The target is chorismate--pyruvate lyase from Mycobacterium, and the binder is a 64-residue minibinder.

Target sequence: MTRTMLSDIDIRELDRDLQILLATNGTLTRILKIIADDEIVVEIINQQIHPTAPEIPDLERLPDSRILQRQTILKGLSSGEEFIAAEALIAMDLLPTAILRKLTETDHPIGELMVASCLEVFKETAEIWEGELPDWLVSTSERKSPAHAIARRYHMIVDGQSVIVLTEHFLPAFFAAALCGIGQANATPGAK

Starting binder sequence: SFTEKQLKKMIALTDGDLQHDKGKLAEAENADDPDEDRIARYKRFVEADENALTLLVDWYQEKQ

A model of the two together, with the target as the first chain:
Amino acid sequence: MTRTMLSDIDIRELDRDLQILLATNGTLTRILKIIADDEIVVEIINQQIHPTAPEIPDLERLPDSRILQRQTILKGLSSGEEFIAAEALIAMDLLPTAILRKLTETDHPIGELMVASCLEVFKETAEIWEGELPDWLVSTSERKSPAHAIARRYHMIVDGQSVIVLTEHFLPAFFAAALCGIGQANATPGAK
Amino acid sequence: SFTEKQLKKMIALTDGDLQHDKGKLAEAENADDPDEDRIARYKRFVEADENALTLLVDWYQEKQ
């Protein structure tokens, strides 16, 4: 595991685009629509139901439940620009059937579906790190080379329980990964 | 890097979130049987919204 956990000081050294995205409480999709000047669509890379929570390092808060694992890319509808690679671990047995059906039958971003629900949902950030992109993403032919990205993991809490763990990788082709002044490409892009 | 127009839209969204979360905090604080965990969570949301808004407004002002 090659993750570098970021402190509050480290986060302040990131590119301002990333600082804002990491600071906002709203659904990431709302901000992405503004950034892209485009609609945001979800491409499902893999989706699998587990009878119990899969073992993931540092992830032991999910309740005993069947787990829907969903691996996606959020991208611009018109441009095809890829912004976020996301993995959701969803405690299926803790969600109302209607919400579960929407999660499984549509390809809408999970954050938007949860906002549209009548559930009171709280987000709790667990960790932010810089590290290699996950294996499920780099196994595609377009992404063979190792790349580093800023990632965020947070929990969606309903009735005091974590019902969803979401890991978001801010894809480096669009978001420059900035480490405390090391090797960052020119922060002033050619676009003016 | 975000344009002035994009920053204005993000400020409007974040201010809306702040006002919503302040409303939810007030409801939680004034409930007949207050839930300390709900109050603490909405306080954290308000604080996060305020921090995000500060970042956005600072950047917007730099572009003026």

The site on the target has a helical part, where hydrophobic I20, I31, I34 and I35 lie among charged R16, D17 and R30. It extends past A23, T24 and N25 to a loop and strand carrying E120 and F122. Every structure and outcome here is computed, and none comes from a measurement.

Each design is compared with the incumbent, the best one so far, and its mutations are carried forward only if it does better.

## Design 1: Y42W

Does Y42W make the binder stick better to the target? No, predicted binding stays roughly where it was. In the binder's second helix, tyrosine hydrogen-bonds to target E120 and rests against E120 and F122. Tryptophan, another aromatic hydrogen-bond donor, does the same. Binder K24 gains a salt bridge to target E120 and binder R41 reaches target E124, without evident benefit.

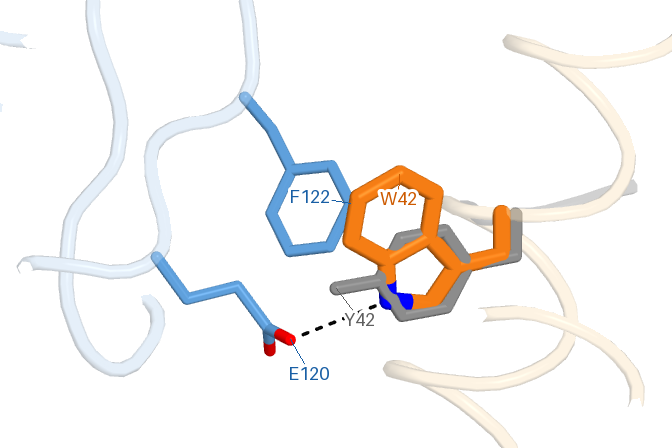
Y42W is shown with target E120 and F122, the old side chain in gray, the new in orange and the target's residues in blue. Here and below, any dashes link polar atoms that lie close in one sampled model; a bond that most other predictions lack is treated as absent in the text.

## Design 2: K24H

Does K24H leave the target bound more firmly? No, just as firmly, by prediction. This first-helix lysine only grazes target E120 in the incumbent, and the shorter, mostly neutral histidine finds no lasting partner. There seems to be little here to lose.

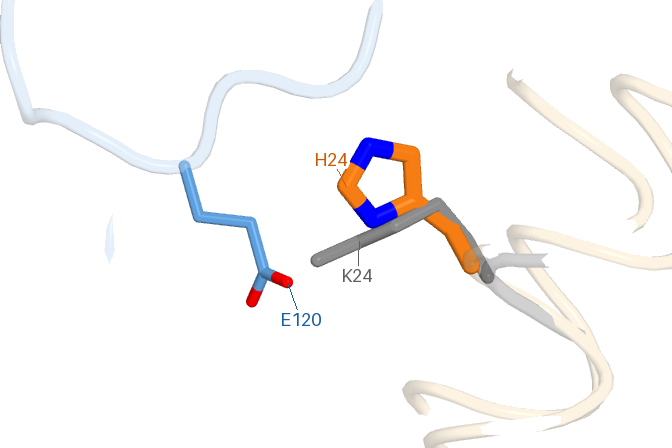
K24H is shown with target E120.

## Design 3: F2W

Which direction does affinity move with F2W? Upward, in the prediction, and this design becomes the incumbent. In the binder's opening loop, tryptophan meets the same target residues as phenylalanine: D17, I20 and I35. Its broader ring plausibly covers the isoleucines more fully. Elsewhere, binder Q6 gains packing against target I35 while binder M10 loses it, and binder L55 settles onto target Q19 and I20.

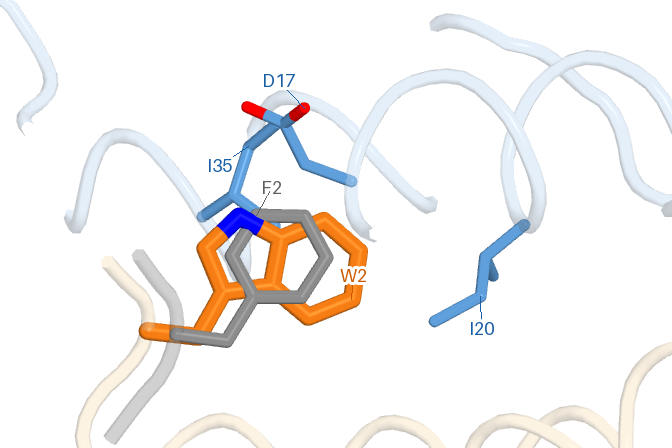
F2W is shown with target D17, I20 and I35.

## Design 4: S1T/L55M

What does S1T/L55M do to target engagement? No change is predicted. The binder's terminal serine merely brushes target P189, and threonine holds no stable contact. In the second helix, methionine lies against target Q19 and I20 as leucine does, which suggests that either medium-sized hydrophobic side chain serves.

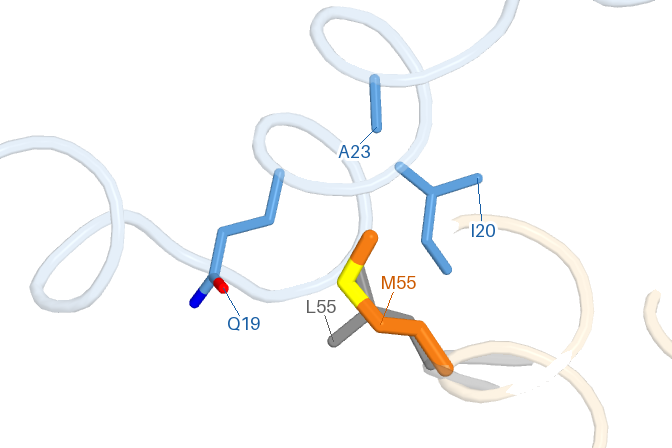
L55M is shown with target Q19, I20 and A23.

## Design 5: W59Q

Does the W59Q variant lose or gain affinity relative to the incumbent? It loses a great deal of predicted affinity. Near the end of the second helix, tryptophan spans target R16, D17 and I20, whereas glutamine reaches only R16. A small polar amide probably cannot replace a broad ring over hydrophobic I20.

Binder W2 picks up a hydrogen bond to target D17 and contact with target L21, but binder Q6 and L13 lose their packing against target I35 and I34, respectively.

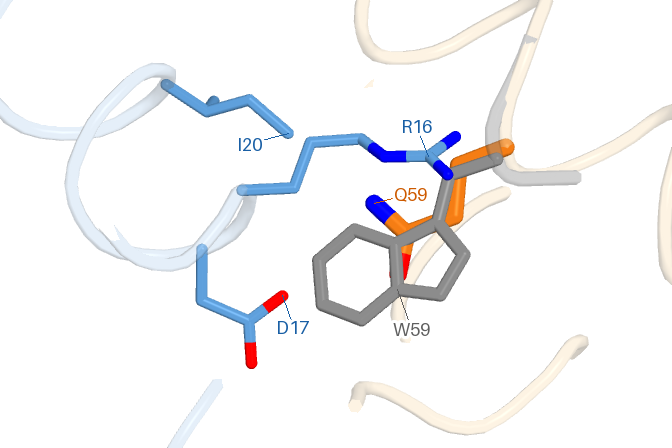
W59Q is shown with target R16, D17 and I20.

## Design 6: S1V/A52L

Does the binder stick better with S1V/A52L? No, predicted binding gets worse. Valine at the terminus has no regular partner. In the second helix, A52 sits against target A23 and T24, and leucine adds I20. Meanwhile, binder L55 comes off target Q19 and I20, and binder Q6 stops packing against target I35. These losses may outweigh the gain, but this design cannot pin the result on either mutation.

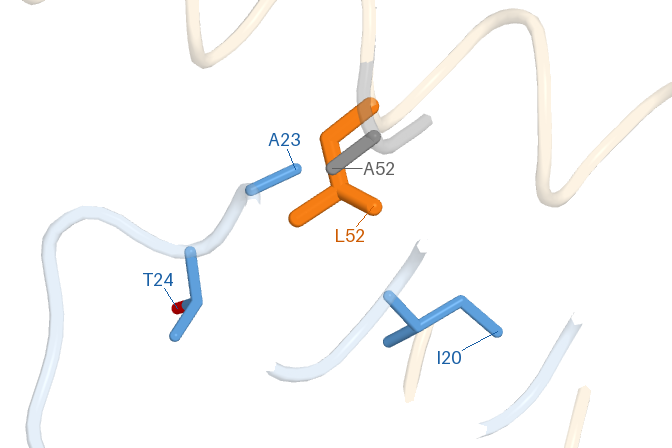
A52L is shown with target I20, A23 and T24.

## Design 7: L55W/E62D

Is the target held more firmly with L55W/E62D? No, less firmly, as modelled. Both second-helix positions keep their partners: W55 touches target Q19 and I20, and D62 forms a salt bridge with target R16. However, binder A52 loses target T24 and binder W59 loses target I20. The bulky ring may displace its neighbours, or the shorter acid may shift the helix as it reaches for the arginine.

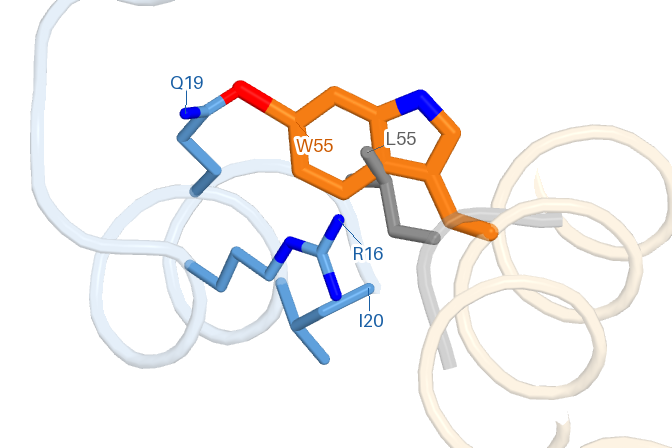
L55W is shown with target R16, Q19 and I20.

## Design 8: S1M/A52Y

Which way does affinity move with S1M/A52Y? Steeply downward, according to the prediction. The terminal methionine only skims target D17. Tyrosine at position 52 keeps target T24 but trades A23 for I20, while binder L55 loses target Q19 and I20 and binder F45 loses target K123. A large ring in alanine's place may wedge the second helix away, although the tyrosine is not tested alone.

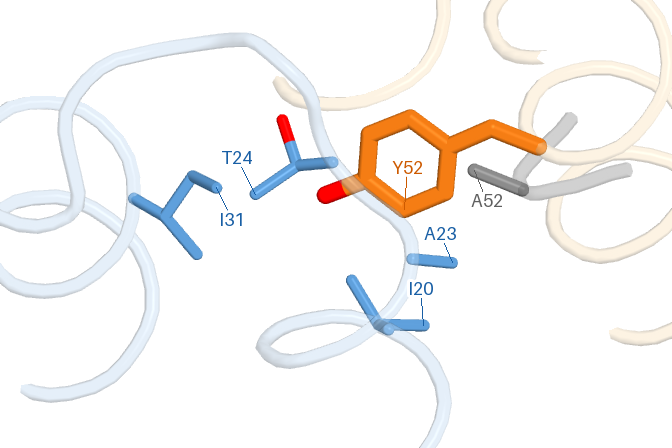
A52Y is shown with target I20, A23, T24 and I31.

## Design 9: L13I

What is the consequence of L13I for target engagement? Probably none, the computation suggests. In the first helix, both leucine and isoleucine lean on target R30 and I34, and their matching size and hydrophobicity likely make them interchangeable. Binder F45 slips off target K123 at no apparent cost.

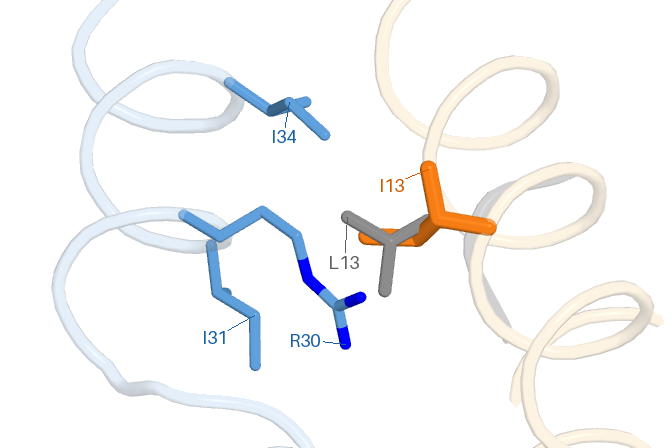
L13I is shown with target R30, I31 and I34.

## Design 10: Q6E

Does the Q6E variant gain or lose affinity? Neither gain nor loss is predicted. This first-helix glutamine hydrogen-bonds to the backbone of target I34 and I35 and also packs against both. Charged glutamate lacks the amide donor and keeps only the packing, so those hydrogen bonds appear to add little overall.

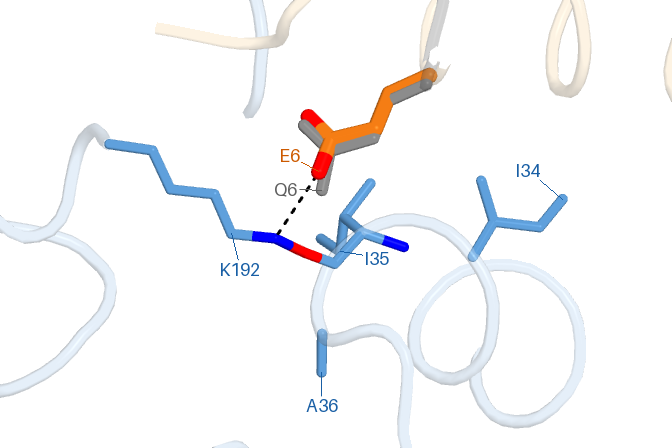
Q6E is shown with target I34, I35, A36 and K192.

## Design 11: K9Y

Does K9Y help the binder stick? No, modelled binding remains about the same. The first-helix lysine lies against target I34, presumably through its hydrocarbon stem, and tyrosine takes over that contact. Binder L13 loses touch with the same isoleucine, so the ring may simply redistribute the packing.

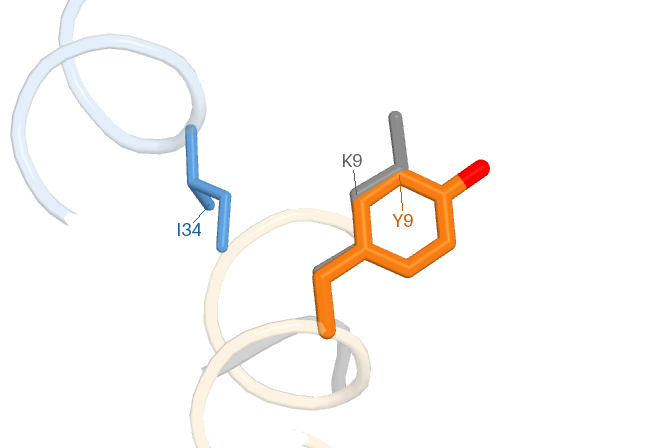
K9Y is shown with target I34.

## Design 12: K9H

Does K9H hold the target more firmly than the incumbent does? No, the predicted hold is about as firm. Histidine also rests on target I34, and nothing else changes. With lysine, tyrosine and histidine faring alike, this contact seems to depend little on charge or shape.

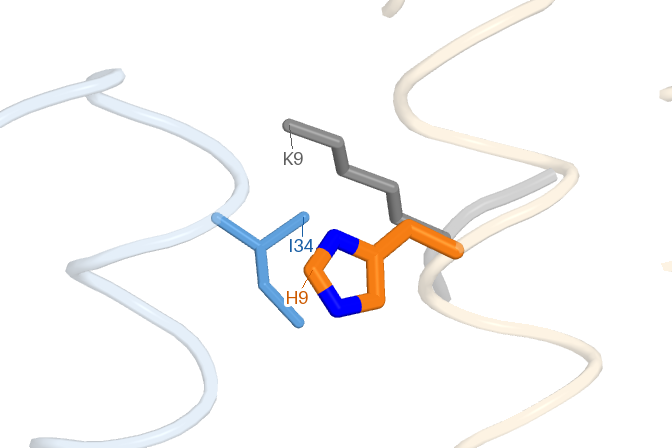
K9H is shown with target I34.

## Design 13: A52L

Where does affinity go with A52L alone? Nowhere; predicted affinity stays about level. Leucine keeps target T24 and exchanges A23 for I20. Binder Q6, L13 and F45 lose some packing, but binder L55 keeps target Q19 and I20 and adds R16.

Leucine is therefore tolerated, and the decline with S1V/A52L seems to involve the valine or the pairing. The contacts do not explain how that valine would matter.

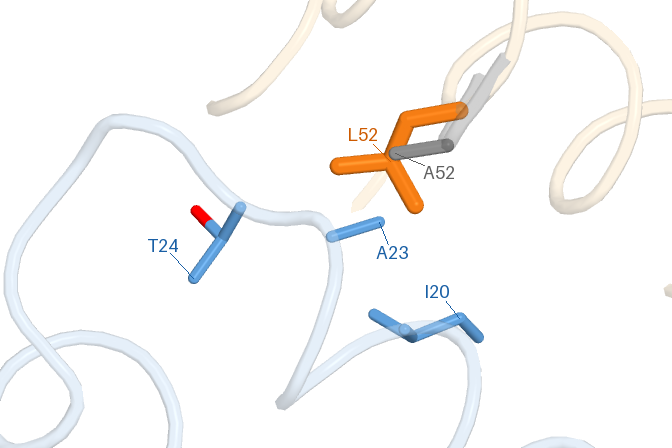
A52L is shown with target I20, A23 and T24.

## Design 14: Y42W/F45M

What would you expect Y42W/F45M to do to target engagement? Stronger engagement is predicted, and both mutations join F2W in the new incumbent. W42 preserves tyrosine's hydrogen bond to target E120 and its packing against E120 and F122. A helical turn away, M45 keeps target N25 and F122 but gives up phenylalanine's contact with K123 and a backbone hydrogen bond to N25. Binder K24 gains a salt bridge to target E120.

That bridge also forms with Y42W alone, which is neutral in the starting binder, so it is an unlikely explanation by itself. Flexible methionine may fit better beside the larger tryptophan, but without a test of F45M alone, the credit belongs to the pair.

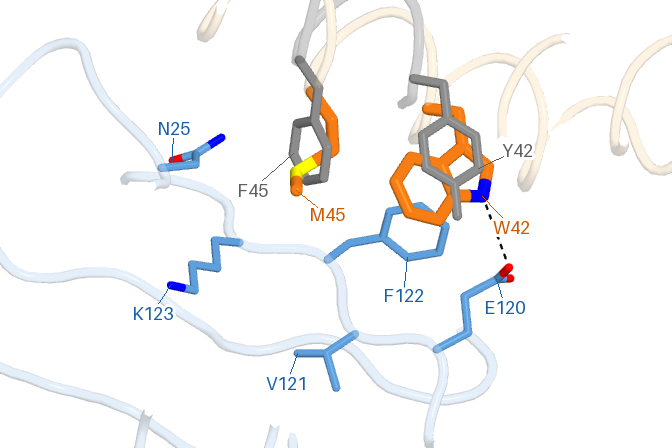
Y42W/F45M is shown with target N25, E120, V121, F122 and K123.

## Design 15: L56H/E62D

Is affinity gained or lost with L56H/E62D? The predicted loss is large. Histidine still touches target I20 from the second helix, and aspartate retains the salt bridge to target R16, but binder Q6 and A52 lose packing against target I35 and T24, respectively. Binder W2 gains a hydrogen bond to target D17.

A polar ring probably suits target I20 less well than leucine does. Still, E62D also appears in an earlier unfavorable design and is never tried alone, so either mutation may contribute.

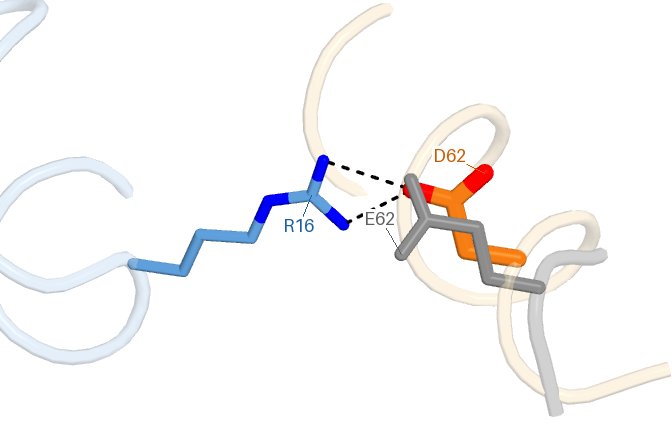
E62D is shown with target R16.

## Design 16: L13Y

Does L13Y make the binder stick better? No, computed binding is roughly unchanged. The incumbent's leucine touches target R30, I31 and I34. Tyrosine keeps R30 and I31, leaves I34 for G26, and hydrogen-bonds to the backbone of target T27. Binder Q6 loses its hydrogen bond to the backbone of target I34, so gains and losses may cancel.

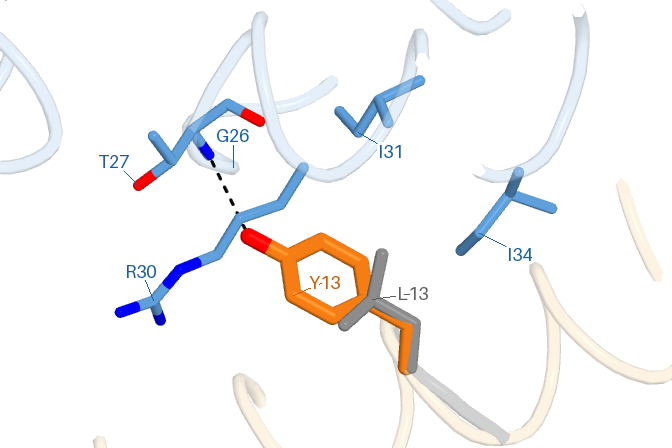
L13Y is shown with target G26, T27, R30, I31 and I34.

## What this target wants

The best design is design 14, which carries F2W/Y42W/F45M and is predicted to bind far better than the starting binder.

Final binder sequence: SWTEKQLKKMIALTDGDLQHDKGKLAEAENADDPDEDRIARWKRMVEADENALTLLVDWYQEKQ

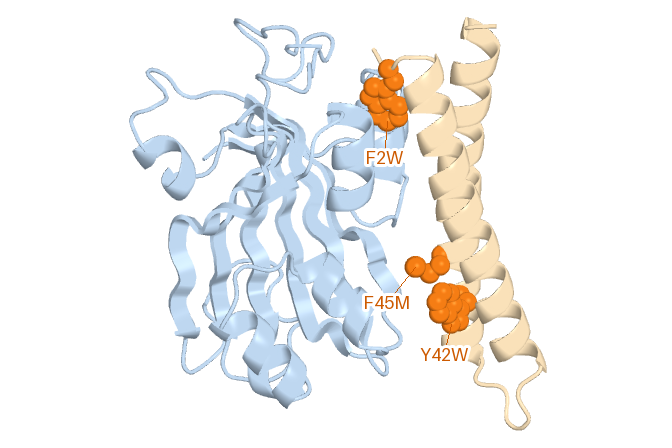
The final complex is shown with the target in pale blue, the binder in pale orange and the F2W/Y42W/F45M side chains as orange spheres.

The predictions favor hydrophobic cover around target I20: tryptophan at binder positions 2 and 59, leucine at 56, and leucine or methionine at 55. Against target A23 and T24, alanine suffices at binder position 52. At target F122, they favor binder W42 and M45 together.

Complementary charges accompany this packing. Binder D17 pairs with target R30, binder E62 with target R16, binder K24 and R38 with target E120, and binder R41 and R44 with target E124, though their individual worth is not established. Binder Q6, K9, M10 and L13 surround target I34, where the substitutions tried at 6, 9 and 13 are tolerated without benefit.

The predictions argue most directly against replacing binder W59 with a small polar side chain. On the evidence of paired mutations, they also discourage large rings at binder positions 52 and 55, histidine at 56, a shorter acid at 62, and the S1V/A52L combination.